# Antibody variants against a Leeuwenhoekiella PepSY-like protein

The target is a putative PepSY-like beta-lactamase inhibitor from Leeuwenhoekiella.

Target sequence: MKTLTILMISIFLSTTVGAQDLPANQVPANIKTNFELDFKEATHASWEQAGSFYKVDFQSEDLNQSVWYAKDGCLIKQQTPIAYHELPQAVKETLTASYPNIKFNTLLHTKKYGNSTYSLILESDIAKKNQLVFNYKGDEITQ

Starting antibody Fv, numbered sequentially along each chain: VH: QVQLQESGPGLVKPSQTLSLTCSFSGFSLDEENTDNGWIRQPSGKGLEWLAYISWDDDEDYNPSLKSRLTISKDTSKNQVSLKITSVTAADTAVYFCARDEGKGIPYWGQGTLVTVSS VL: DIQMTQSTSSLSASVGDRVTITCRASQRIYFWLAWYQQKPGKAVKLLIYYTSNLQSGVPSRFSGSGSGTDYTLTISSLQQEDFATYFCQQDFYHPPTFGQGTKLEIK

A model of the two together, with the target as the first chain:
Amino acid sequence: MKTLTILMISIFLSTTVGAQDLPANQVPANIKTNFELDFKEATHASWEQAGSFYKVDFQSEDLNQSVWYAKDGCLIKQQTPIAYHELPQAVKETLTASYPNIKFNTLLHTKKYGNSTYSLILESDIAKKNQLVFNYKGDEITQ
Amino acid sequence: QVQLQESGPGLVKPSQTLSLTCSFSGFSLDEENTDNGWIRQPSGKGLEWLAYISWDDDEDYNPSLKSRLTISKDTSKNQVSLKITSVTAADTAVYFCARDEGKGIPYWGQGTLVTVSS
Amino acid sequence: DIQMTQSTSSLSASVGDRVTITCRASQRIYFWLAWYQQKPGKAVKLLIYYTSNLQSGVPSRFSGSGSGTDYTLTISSLQQEDFATYFCQQDFYHPPTFGQGTKLEIK
Repeated sequence: MKTLTILMISIFLSTTVGAQDLPANQVPANIKTNFELDFKEATHASWEQAGSFYKVDFQSEDLNQSVWYAKDGCLIKQQTPIAYHELPQAVKETLTASYPNIKFNTLLHTKKYGNSTYSLILESDIAKKNQLVFNYKGDEITQ
Repeated sequence: QVQLQESGPGLVKPSQTLSLTCSFSGFSLDEENTDNGWIRQPSGKGLEWLAYISWDDDEDYNPSLKSRLTISKDTSKNQVSLKITSVTAADTAVYFCARDEGKGIPYWGQGTLVTVSS
Repeated sequence: DIQMTQSTSSLSASVGDRVTITCRASQRIYFWLAWYQQKPGKAVKLLIYYTSNLQSGVPSRFSGSGSGTDYTLTISSLQQEDFATYFCQQDFYHPPTFGQGTKLEIK
């Protein structure tokens, strides 16, 4: 499974097919239970069905976070806003060298099955891209 | 019934290459969303993650040691191997094989001591 | 690299005591914190993952909590078999890193 392929499919599907608001009473009980155990301080939970996954947007530690659960209740993906200083040094070096004038709205850390990627959500598209994605080594990942 | 079993040289001379092999039983190294690899512990010290190789052959290294490490996977033998080049006394440690399933590291070998000494 | 600090290297306690072991990260790790038990000559054992989730087969006397940079492992009623060294580990940032360990000695 390649992270870029899944991100492209998820982005594509969530804009056209895969993202549907769910009332909390339509979320499977095992998933709600796991979320409550995983994120005991979460507030403002808002659920969606994202293809075969259940996504919850919530607030914890004053940050808007998102997690995805598989049908069996396994947490498979987490996105967390981070500060610039929390980027790997290699990513900061790539940004300075290759994108010295970049302007972005948000930095996201995505953790999926032990893999981490780092996304800059751009203020304005660059070469038809609305985000840049890097691994911890500073390599840009094609969307 | 799950077992991770390390095999290593015991003693290695400085400047040589340290080679380690981990044999897995009860698991496939190709099971999706798993990482397998190596963690070490110098005597009386904490644990240090070294490297993972994933089910889809992605290699992931500790950046502080990356230039000296090579991890490899042999799916037909269900084995993961690690090489550390140019060893010094600082590489003396117990080396653990480990399997990460995305929720901590539930499977560890019992460890093999490697001593780097003249 | 994210530094994980266990400020106490050694703790002494009696069977039946409530024991708390602490771990501090050098920056926020967003609940990606695991606890491990190590006994000499034995495979390391995962106790807790994602701050508070008890690993299968681990006795319910073990629990975890925390947020931000500060995390704790609690043993509610210490047993003789709990004599071991306990490590925390973060896995939010690459590379994953471990605390130095807290050795729990039973009186």

Every structure and binding outcome here is computed rather than measured.

## 1. Light-chain Y30N

Should light-chain Y30N be considered a gain-of-binding variant?

Prediction: No, it loses binding relative to the starting design, which remains the incumbent. In CDR-L1, Tyr30 rests against target Leu63 and Thr80. Asparagine yields no reliable pose, perhaps because a small amide cannot cover this partly nonpolar patch.

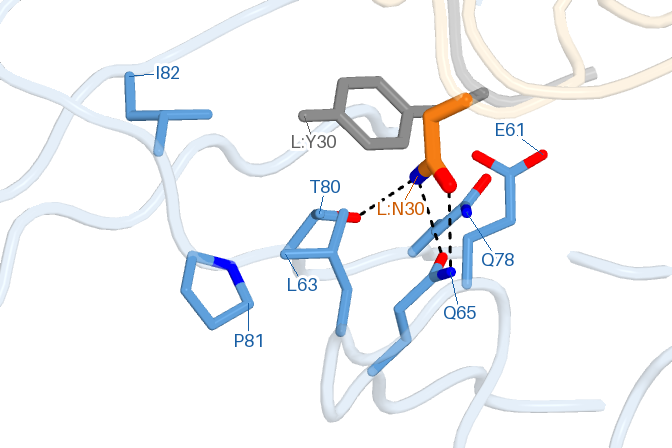
Light-chain Y30N, old side chain gray and new orange, with target residues including Leu63 and Thr80 in blue. Throughout, dashed lines are the polar contacts of just the one model drawn; the description keeps to bonds found in a majority of the models.

## 2. Light-chain H94K

Is the light-chain H94K variant a weaker or stronger partner?

Prediction: Weaker, it appears. His94 in CDR-L3 lies against target Tyr136, and with lysine the antibody cannot be placed confidently. A flexible, charged chain may be a poor substitute for ring-to-ring contact.

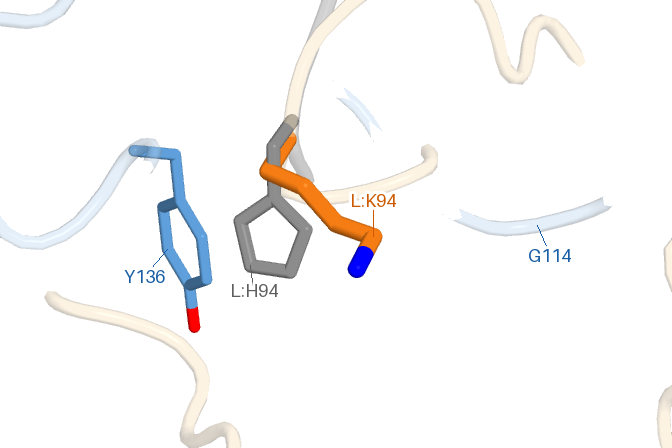
Light-chain H94K with target Gly114 and Tyr136.

## 3. Light-chain R28Y

Does light-chain R28Y make a better binder than the incumbent?

Prediction: No, a poorer one. Arg28 in CDR-L1 forms a salt bridge with target Glu61 and hydrogen-bonds to its backbone. Losing the positive charge is a plausible cause, although the new pose is too uncertain to interpret.

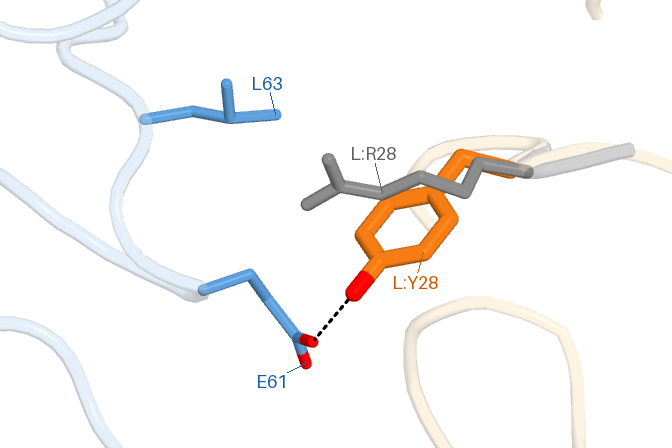
Light-chain R28Y with target Glu61 and Leu63.

## 4. Light-chain R28S + Y30L

Does light-chain R28S + Y30L weaken or strengthen binding?

Prediction: It weakens binding. The swaps remove both the charge facing target Glu61 and the ring against target Leu63 and Thr80. No dependable pose emerges, and the blame cannot be divided.

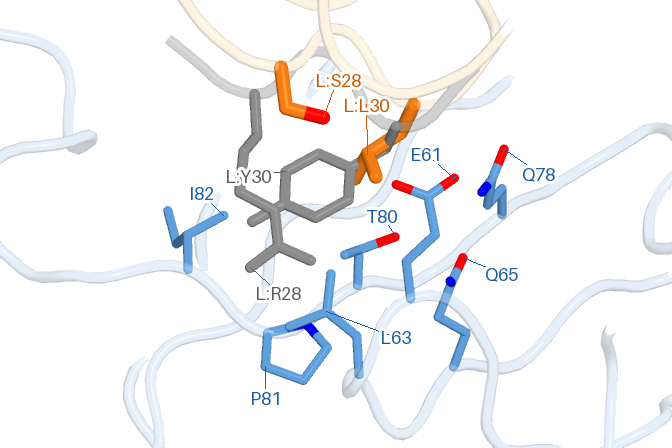
Light-chain R28S + Y30L with target Glu61, Leu63 and Thr80.

## 5. Heavy-chain N33Q + light-chain Y93V

With heavy-chain N33Q + light-chain Y93V, would binding suffer?

Prediction: No, it would hold about steady, so the incumbent stays. In CDR-H1, Gln33 keeps the contact with target Tyr113 and adds a hydrogen bond to target Asn115. In CDR-L3, Val93 loses tyrosine's hydrogen bond to target Glu86 and only grazes the surface. Gain and loss may cancel.

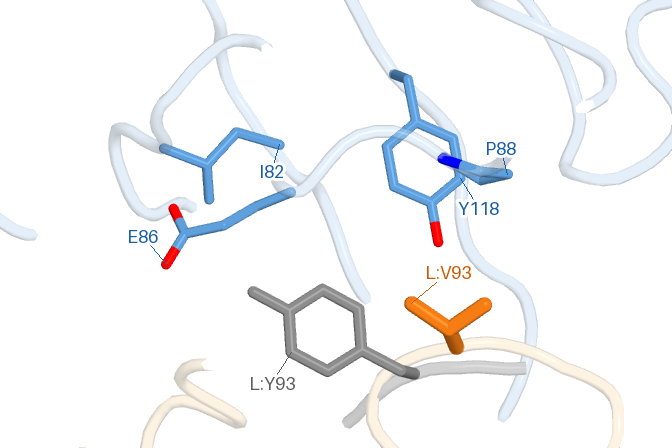
Light-chain Y93V with target Glu86, Pro88 and Tyr118.

## 6. Light-chain Y30F + Y93H

Should light-chain Y30F + Y93H count as a gain-of-binding variant?

Prediction: Yes, it gains greatly and becomes the incumbent. Without the hydroxyl, light-chain Phe30 retains target Leu63 and Thr80 and also reaches Ile82 and Glu86. Light-chain His93 nestles against target His109 and Tyr118, hydrogen-bonding to Tyr118 and the Glu86 backbone. Light-chain Arg28 switches its salt bridge from target Glu61 to Glu86. Both new rings may fit better, but neither swap can claim the credit alone.

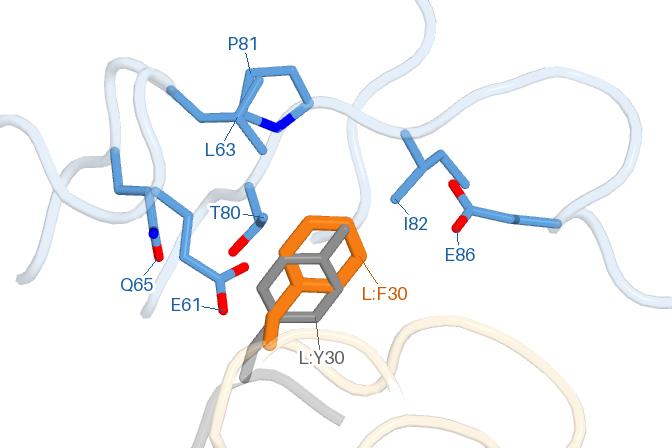
Light-chain Y30F with target Leu63, Thr80, Ile82 and Glu86.

## 7. Heavy-chain N33L + light-chain R28Y

Is heavy-chain N33L + light-chain R28Y a weaker or stronger partner?

Prediction: Far weaker, it appears. Heavy-chain Leu33 still meets target Tyr113, but light-chain Tyr28 leans on target Glu61 instead of bridging to Glu86. The pose shifts and, despite new contacts elsewhere, light-chain His93 loses its hydrogen bonds. Variant 3 makes R28Y the likelier culprit.

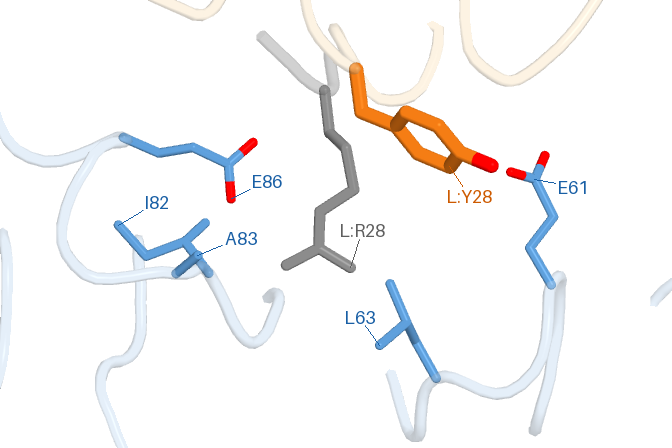
Light-chain R28Y with target Glu61 and Glu86.

## 8. Light-chain F30H

Does the light-chain F30H version bind better than the incumbent?

Prediction: No, they are on par, and phenylalanine stays. Histidine keeps target Thr80 and trades contact with Leu63, Ile82 and Glu86 for a hydrogen bond to Glu61. A polar ring apparently serves here too.

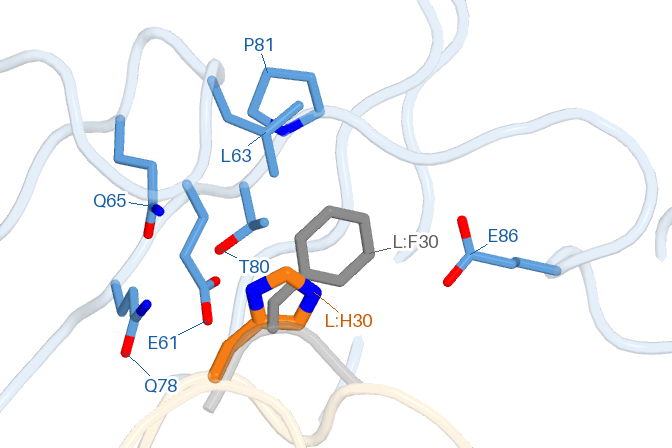
Light-chain F30H with target Glu61, Leu63 and Thr80.

## 9. Heavy-chain Y61V

Does heavy-chain Y61V weaken or strengthen binding?

Prediction: It strengthens binding and is carried forward. Both residues at this CDR-H2 position merely brush the target, so the effect is probably indirect. Heavy-chain Asp60 gains a salt bridge to target Lys137, heavy-chain Pro63 meets target Tyr136, and light-chain Trp32 meets target Leu75, although contacts with target Ile82 and the Glu86 backbone lapse. A smaller side chain may let its neighbours settle closer.

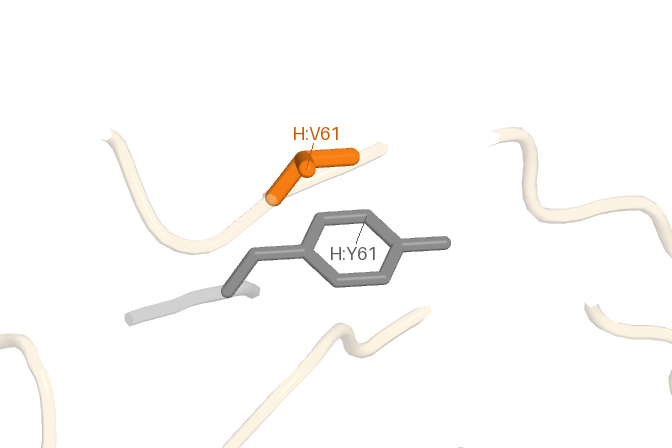
Heavy-chain Y61V, with no target residue near enough to draw.

## 10. Light-chain F30L + H94F

If light-chain F30L + H94F were made, would binding suffer?

Prediction: Yes, badly. Light-chain Leu30 loses target Leu63 and scarcely reaches Thr80. Light-chain Phe94 still touches target Tyr136, but the contacts gained in variant 9 disappear. This fits a preference for a ring at light-chain position 30, though either swap could be responsible.

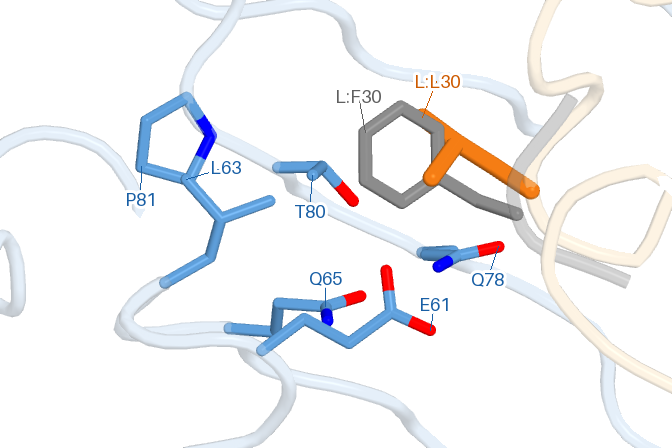
Light-chain F30L with target Leu63 and Thr80.

## 11. Light-chain H93T

Is light-chain H93T a gain-of-binding variant?

Prediction: No, it loses binding. Threonine preserves the hydrogen bond to target Tyr118 but not the packing against it, and some contacts elsewhere fall away. The hydrogen bond alone seems unable to replace histidine's ring.

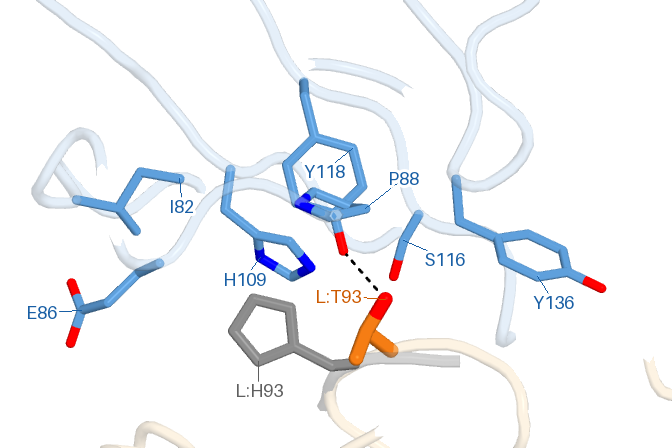
Light-chain H93T with target His109 and Tyr118.

## 12. Light-chain F31I

Is the light-chain F31I variant a weaker or stronger partner?

Prediction: Stronger, it appears, and it becomes the incumbent. Ile31 in CDR-L1 sits against target Phe39, as phenylalanine does. Light-chain Phe30 gains contact with target Glu61, while light-chain Tyr50 loses its hydrogen bond to target Gln78. These changes do not clearly explain the improvement.

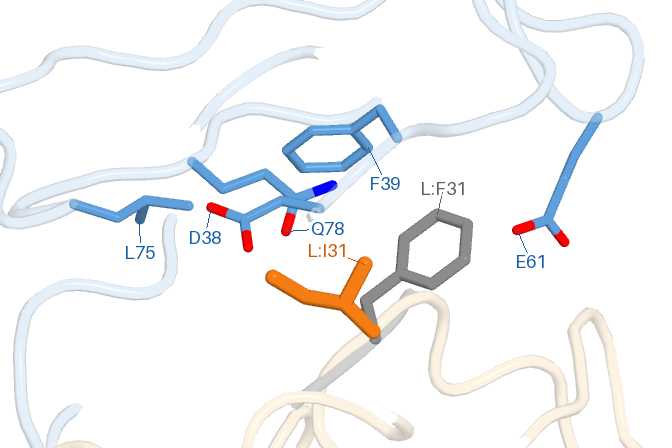
Light-chain F31I with target Phe39, Glu61 and Gln78.

## 13. Heavy-chain V61T

Does heavy-chain V61T make a better binder than the incumbent?

Prediction: No, they are about level, and valine stays. Where valine only skims target Tyr136 and Lys137, threonine's backbone hydrogen-bonds to Lys137. Their similar size may matter more than their polarity.

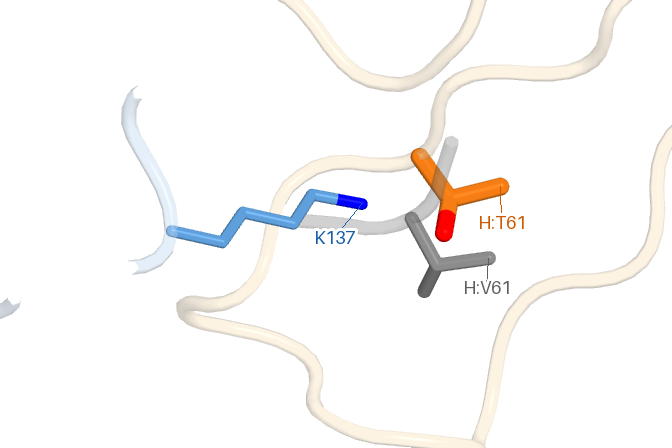
Heavy-chain V61T with target Lys137.

## 14. Heavy-chain D58L

Does heavy-chain D58L weaken or strengthen binding?

Prediction: Neither; binding is steady and the swap is not kept. This CDR-H2 position makes no lasting target contact with either side chain, which probably explains its tolerance.

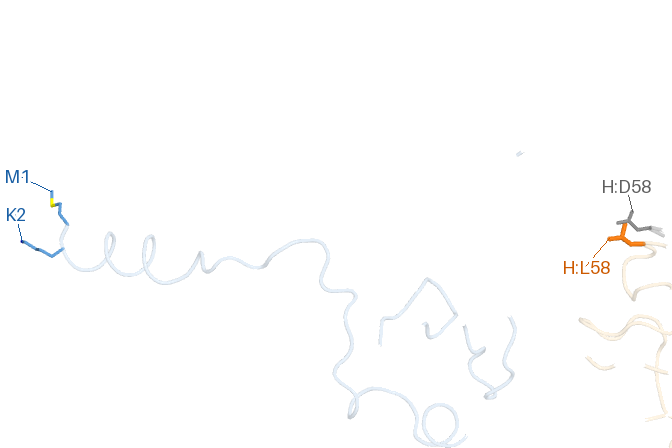
Heavy-chain D58L with target Met1 and Lys2.

## Which design ranks highest?

The design from variant 12, carrying heavy-chain Y61V and light-chain Y30F + F31I + Y93H, has a confidently modelled interface and is predicted to bind far better than the start.

Final sequence: VH: QVQLQESGPGLVKPSQTLSLTCSFSGFSLDEENTDNGWIRQPSGKGLEWLAYISWDDDEDVNPSLKSRLTISKDTSKNQVSLKITSVTAADTAVYFCARDEGKGIPYWGQGTLVTVSS VL: DIQMTQSTSSLSASVGDRVTITCRASQRIFIWLAWYQQKPGKAVKLLIYYTSNLQSGVPSRFSGSGSGTDYTLTISSLQQEDFATYFCQQDFHHPPTFGQGTKLEIK

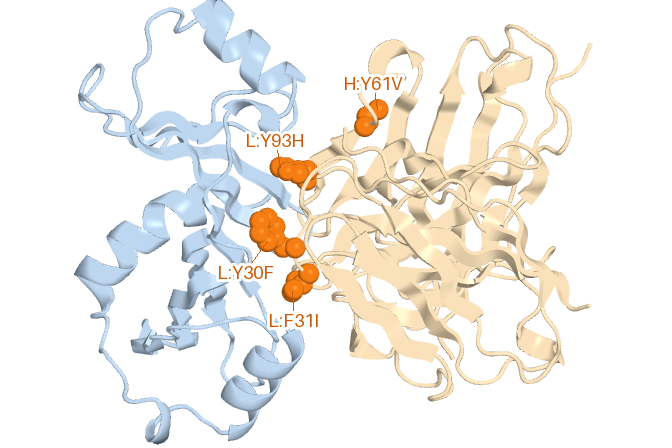
The final complex, target pale blue and antibody pale orange, with side chains that differ from the start as orange spheres.

## What does this target want from a binder?

The predictions favor an interface carried mainly by the light chain. There they favor phenylalanine or histidine at 30 against target Thr80, isoleucine over phenylalanine at 31 against target Phe39, and histidines at 93 and 94, which combine packing and hydrogen bonding around target Tyr118 and Tyr136. At heavy-chain 61, they favor compact valine or threonine.

Other modelled anchors go untested: light-chain Asp91 and heavy-chain Asp60 pair with target Lys111 and Lys137, respectively, while light-chain Trp32, Tyr50 and Phe92 supply aromatic packing.

In the light chain, the predictions argue against losing the ring at 30, threonine at 93 and lysine at 94. They also favor keeping light-chain Arg28: every variant replacing it fares worse, even though it is not among the final design's steady contacts.